The target is a DRBM domain-containing protein from leotiomyceta.

Target sequence: MAYKSSSSSSSKQAAPATPWQDRLKQTCRELQVQEPTFQLVSDRRGGRTAWSSKVTVYGTELSARFWYDGKNTNNAKEDAAEVALTWLNSGASSPSTSRGGW

Starting nanobody, numbered sequentially along the chain: QVQLVESGGGVVQAGGSLRLSCAASGSISPNSVMAWYRQAPGNVRRLVAAISSGGNIRNYEDSVRGRFTISRDNAENTVSLQMNSLKPEDTAIYYCNVLWIDPSSRKQEESWGQGTQVTVSS

Backbone model:
Amino acid sequence: MAYKSSSSSSSKQAAPATPWQDRLKQTCRELQVQEPTFQLVSDRRGGRTAWSSKVTVYGTELSARFWYDGKNTNNAKEDAAEVALTWLNSGASSPSTSRGGW
Amino acid sequence: QVQLVESGGGVVQAGGSLRLSCAASGSISPNSVMAWYRQAPGNVRRLVAAISSGGNIRNYEDSVRGRFTISRDNAENTVSLQMNSLKPEDTAIYYCNVLWIDPSSRKQEESWGQGTQVTVSS
């Protein structure tokens, strides 16, 4: 393993953090259900594309709350994962999570 | 740390029922997964049932689906396993398990009970 510190040690950008996706994945692993599956969705308005995400957890599809620009699609997945974890904690039978009216 | 204490094991005839209970002492986060595992002699410990923190996902090993029901009571920090239509192959030591992620450290924490014996006679 190991590694040498490569020239990237001077990079000003790091990989985006994925705390919500990681927590959701670990929760599914401990329940011994399939890992969550994310699906980015897009909407184009006036030459710009906005992105959101859905996530499927053990057969239940949940949608992120907000739309993000194309540089921030990881944030769309993090949003969806947070929605899923909140749902798992709330005890709701099934959320109606589609964001209406884009 | 969380300590887990199982109860409710015993000897029962095939076709009978038992209810296992597991009480967690100490603080666990609301994001926890609680589960029952079992280990029969000469076999590995394997999942029987798992339940999400809010109870809205419940997963069961195929051989117990429809016969066993996992439930939890977060106010009492307990998880229970209702075992109906018991069969001799359900004979095992049953272990309670809890896993949670400490929200401040993001560290995974896991605790196991010491196990309770269930014996199903023909």

All structures and binding changes here come from computer predictions, not lab measurements.

## Variant 1: position 30

What does Pro30Ala do in the nanobody's CDR1?

Result: Predicted binding is much weaker, and the model cannot place the nanobody reliably. Pro30 only grazes target Asn89, so contacts hardly explain this. Proline's rigid ring may help shape the loop.

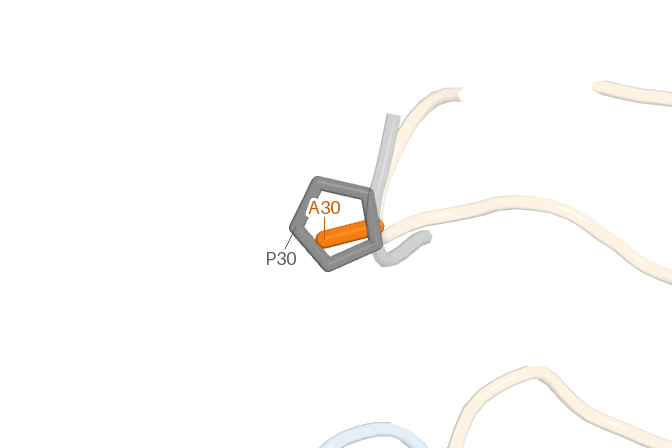
Pro30Ala overlaid on the earlier pose, with the old side chain gray, the new one orange, and no target residue (blue in later close-ups) near enough to draw. These views use one predicted model apiece and draw its polar contacts as dashes; the text follows the consensus of the predictions, so the two can differ.

## Variant 2: position 59

How does Asn59Thr fare in CDR2?

Result: It is predicted to bind worse. Asn59 hydrogen-bonds to target Tyr58 and the backbone of Leu31 and Gln32, and touches target Val33. Threonine engages only Leu31, probably because its shorter side chain cannot span the same partners.

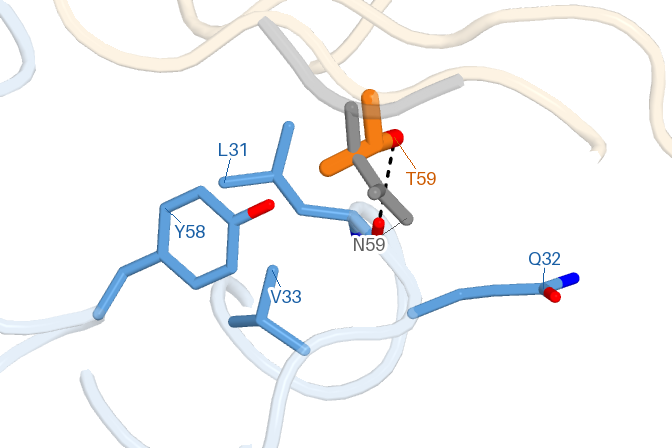
Asn59Thr beside target Leu31, Gln32, Val33 and Tyr58.

## Variant 3: position 52

What happens with Ser52Gly, also in CDR2?

Result: Predicted binding is far weaker, with no dependable placement. Ser52 rests against target Leu31. Glycine removes that side chain and may also loosen the loop.

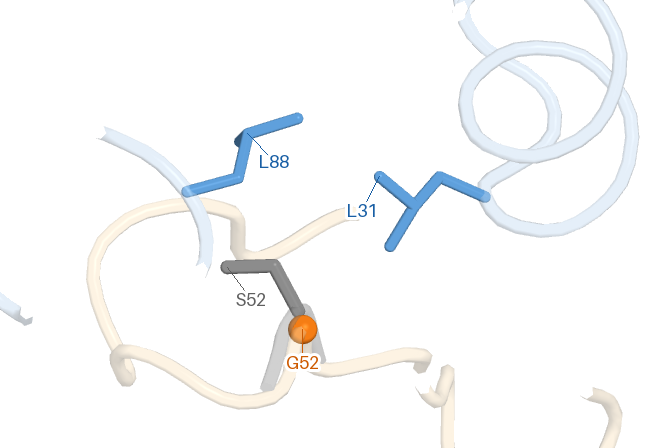
Ser52Gly overlaid on the earlier pose, near target Leu31 and Leu88.

## Variant 4: position 52

What about Ser52Glu?

Result: This variant is also predicted to bind much worse, and its position is uncertain. A longer, charged side chain probably fits poorly where serine meets the target's hydrophobic Leu31.

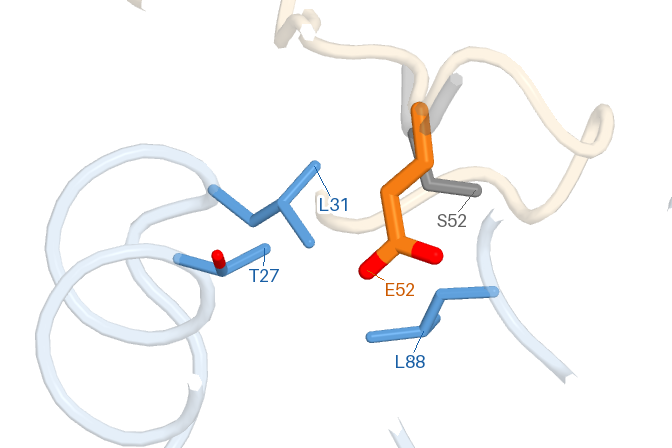
Ser52Glu overlaid on the earlier pose, near target Thr27, Leu31 and Leu88.

## Variant 5: position 59

How does CDR2 respond to Asn59Glu?

Result: Predicted binding is much weaker, and no trustworthy complex emerges. Asparagine's amide both donates and accepts hydrogen bonds. Charged glutamate only accepts them and is longer, so it likely mismatches the target backbone at Leu31 and Gln32.

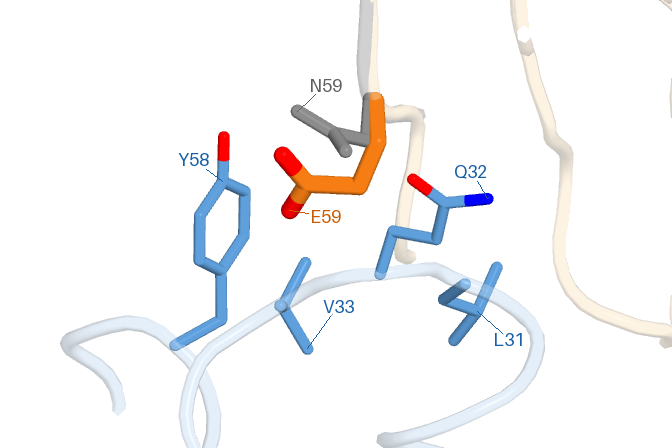
Asn59Glu overlaid on the earlier pose, beside target Leu31, Gln32, Val33 and Tyr58.

## Variant 6: positions 54 and 106

What does Gly54Asp/Arg106Gln do across CDR2 and CDR3?

Result: The pair is predicted to bind far worse, leaving the docking unresolved. Gly54 makes a backbone-to-backbone hydrogen bond with target Leu88, while Arg106 touches target Pro19. Either substitution could be responsible.

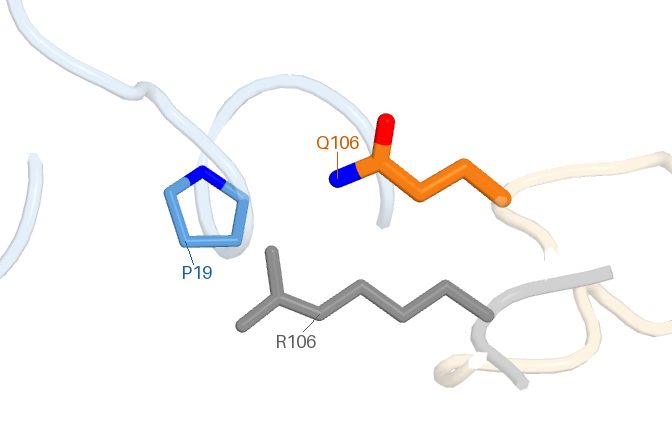
Arg106Gln overlaid on the earlier pose, near target Pro19.

## Variant 7: positions 99 and 101

What comes of Leu99Phe/Ile101Phe in CDR3?

Result: Predicted binding is stronger, and this becomes the working design. Leu99 touched target Glu30, and Phe99 also reaches Gln26. Phe101 keeps isoleucine's contact with target Arg23 but drops Gln26. The broad rings may cover this helix better, though this variant cannot separate their effects.

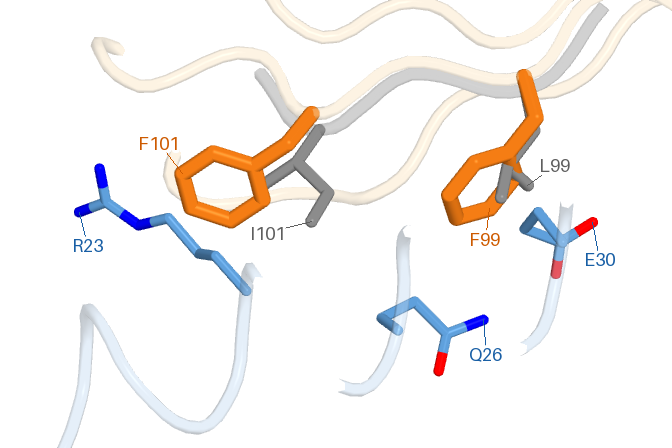
Leu99Phe/Ile101Phe against target Arg23, Gln26 and Glu30.

## Variant 8: position 99

What happens when Phe99Leu restores the original residue?

Result: Predicted binding is about the same, so the working design keeps Phe99. Leucine touches target Glu30 but not Gln26, and the nanobody's Glu110 no longer sits near the like-charged Glu30. The outcome suggests Phe101 supplied the earlier gain. Contacts do not explain how, since Phe101 loses its hold on target Arg23 here.

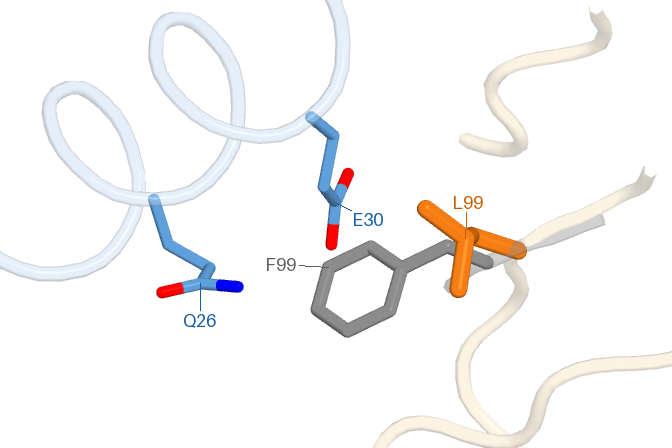
Phe99Leu beside target Gln26 and Glu30.

## Variant 9: position 52

How does Ser52Ile fare in CDR2?

Result: It is predicted to bind much worse, without a reliable pose. Isoleucine might seem a natural partner for target Leu31, but its branched bulk may not fit. Together with the glycine and glutamate outcomes, this suggests a need for serine's size or hydroxyl.

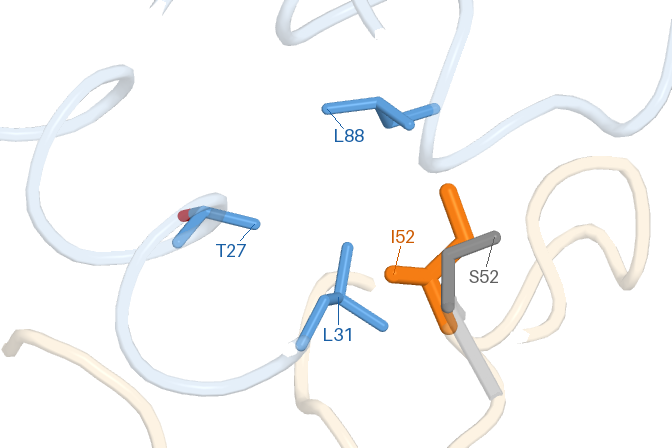
Ser52Ile overlaid on the earlier pose, near target Thr27, Leu31 and Leu88.

## Variant 10: positions 54 and 99

What is the effect of Gly54Arg/Phe99Leu?

Result: Predicted binding is far weaker, and the arrangement becomes uncertain. Phe99Leu alone made little difference, which points to Arg54. Glycine's backbone bonds to target Leu88 near a helix end, where a side chain may crowd the target or strain CDR2.

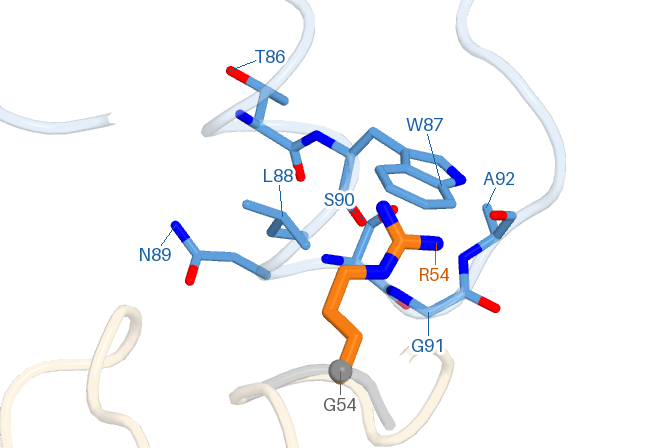
Gly54Arg overlaid on the earlier pose, beside target residues Thr86 through Ala92.

## Variant 11: position 56

What does Asn56Ile do in CDR2?

Result: The variant is predicted to bind much worse and cannot be docked with confidence. Asn56 hydrogen-bonds to the backbone of target Trp87 and lies against Trp87 and Leu88. Isoleucine has no polar side-chain group to make that bond, a likely reason for the loss.

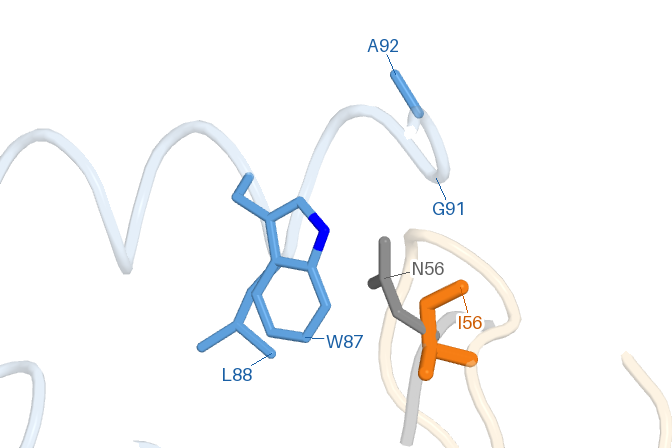
Asn56Ile overlaid on the earlier pose, near target Trp87, Leu88, Gly91 and Ala92.

## Variant 12: positions 50 and 54

How does CDR2 take Ala50Gly/Gly54Pro?

Result: Predicted binding is much weaker, with no convincing placement. Glycine removes the methyl group that Ala50 sets against target Leu31. Proline restricts the backbone and lacks an amide hydrogen, which could disrupt the bond to target Leu88. Their effects cannot be separated.

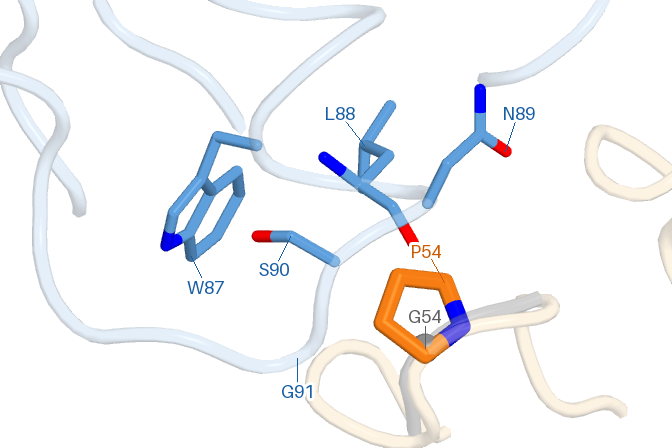
Gly54Pro overlaid on the earlier pose, beside target residues Trp87 through Gly91.

## Variant 13: positions 57 and 101

What follows from Ile57Leu/Phe101Leu, in CDR2 and CDR3?

Result: The pair is predicted to bind worse, and the nanobody shifts on the target. Ile57 nestles among target Leu31, Tyr58, Trp87 and Leu88, whereas leucine misses Trp87. Leu101 only brushes target Arg23, which phenylalanine lay against. Side-chain shape may matter at either site, or both.

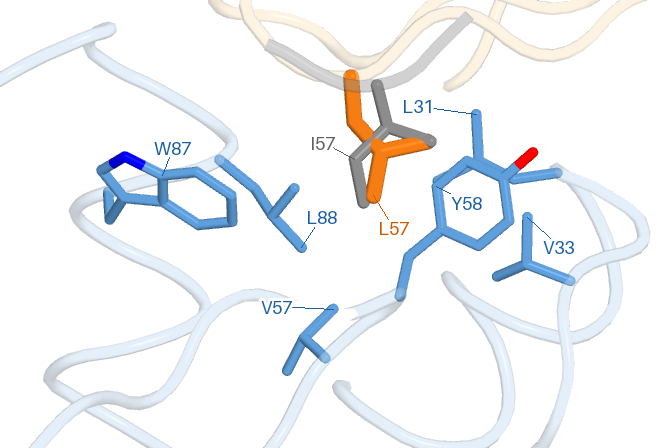
Ile57Leu among target Leu31, Val33, Val57, Tyr58, Trp87 and Leu88.

## Variant 14: position 59

What about Asn59Trp in CDR2?

Result: Predicted binding is far weaker, and the model finds no reliable fit. Tryptophan's large ring probably cannot reproduce asparagine's bonds to the backbone of target Leu31 and Gln32. Like threonine and glutamate, it seems to lack the right reach and bonding pattern.

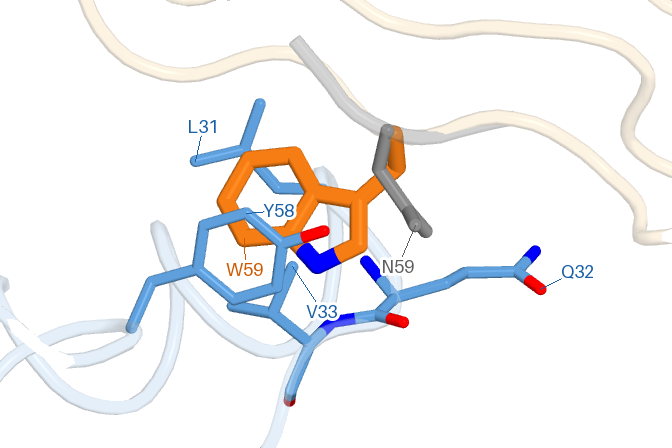
Asn59Trp overlaid on the earlier pose, beside target Leu31, Gln32, Val33 and Tyr58.

## Variant 15: position 50

What does Ala50Lys do in CDR2?

Result: It is predicted to bind much worse, and its placement is doubtful. Ala50 sits against target Leu31, where a long, charged lysine likely finds neither room nor suitable chemistry.

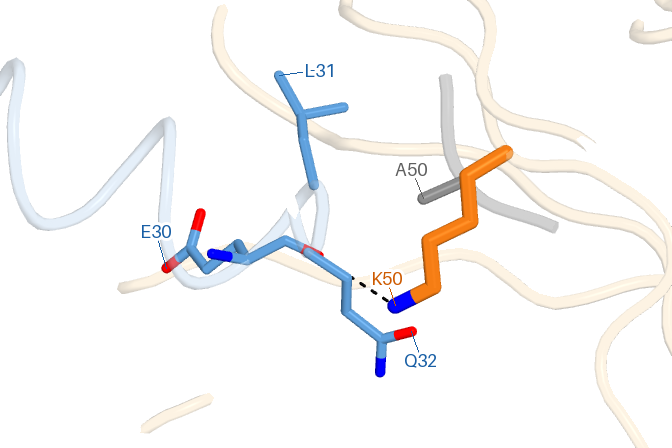
Ala50Lys near target Glu30, Leu31 and Gln32.

## Variant 16: position 99

How does Phe99Arg fare in CDR3?

Result: Predicted binding is stronger, and the working design now carries Arg99 alongside Phe101. Phenylalanine touched target Gln26 and Glu30, while arginine touches only Glu30. Its positive charge plausibly complements that glutamate, although no salt bridge is seen. The nanobody's Glu110 is also no longer close to Glu30, but that happened with Phe99Leu too, without a gain.

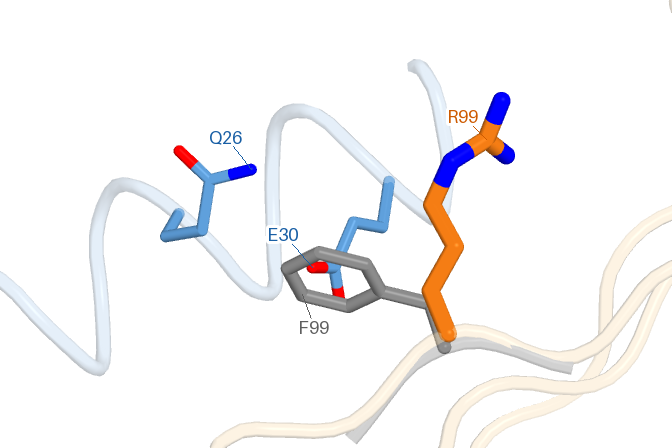
Phe99Arg beside target Gln26 and Glu30.

## Variant 17: positions 31 and 54

What happens with Asn31Gln/Gly54Gln, in CDR1 and CDR2?

Result: The variant is predicted to bind far worse, so the working design stands. Gln31 touches target Asn89, as asparagine did. Gln54 keeps the backbone bond to target Leu88, adds a bond to Asn89's backbone and contacts Leu88 through Gly91. Framework Tyr37 also gains a hydrogen bond to target Gln32. These added contacts do not explain the decline, and neither substitution is isolated.

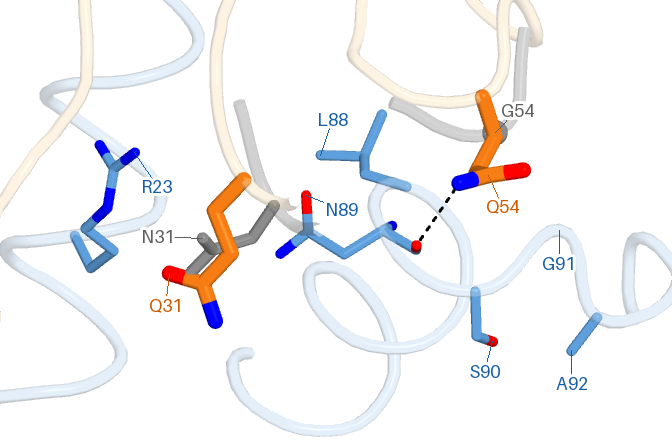
Asn31Gln/Gly54Gln near target Arg23 and residues Leu88 through Ala92.

## What this target wants

The best design carries Leu99Arg/Ile101Phe. It is predicted to bind far better than the starting nanobody, with a confidently modelled interface.

Final sequence: QVQLVESGGGVVQAGGSLRLSCAASGSISPNSVMAWYRQAPGNVRRLVAAISSGGNIRNYEDSVRGRFTISRDNAENTVSLQMNSLKPEDTAIYYCNVRWFDPSSRKQEESWGQGTQVTVSS

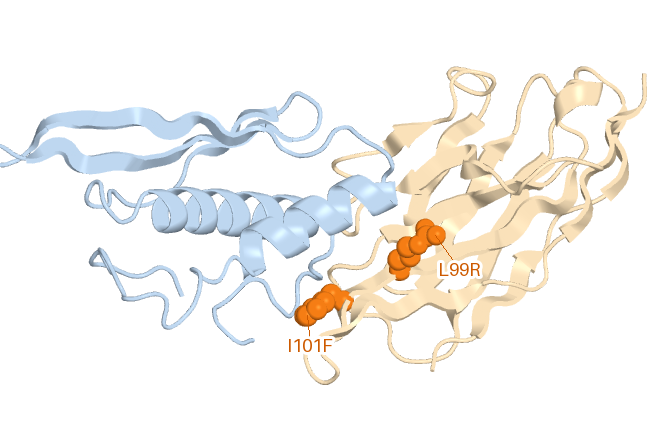
The final complex, with the target pale blue, the nanobody pale orange, and the Leu99Arg/Ile101Phe side chains as orange spheres.

The predictions favor keeping CDR2 intact, since it carries most of the interface. Small Ala50 and Ser52 lie against target Leu31, and branched, hydrophobic Ile57 sits among target Leu31, Tyr58, Trp87 and Leu88. Ser53, Gly54, Asn56 and Asn59 hydrogen-bond to the target's backbone, and asparagine's compact amide is preferred over every alternative tried at 56 and 59.

The predicted gains come from CDR3, with positively charged arginine at 99 facing target Glu30 and aromatic phenylalanine at 101 against target Arg23.

The predictions argue against bulk or charge at nanobody positions 50 and 52, glycine at 52, and alanine in place of Pro30. Replacing Gly54 also looks risky: every variant that does so has much weaker predicted binding, though each carries a second substitution.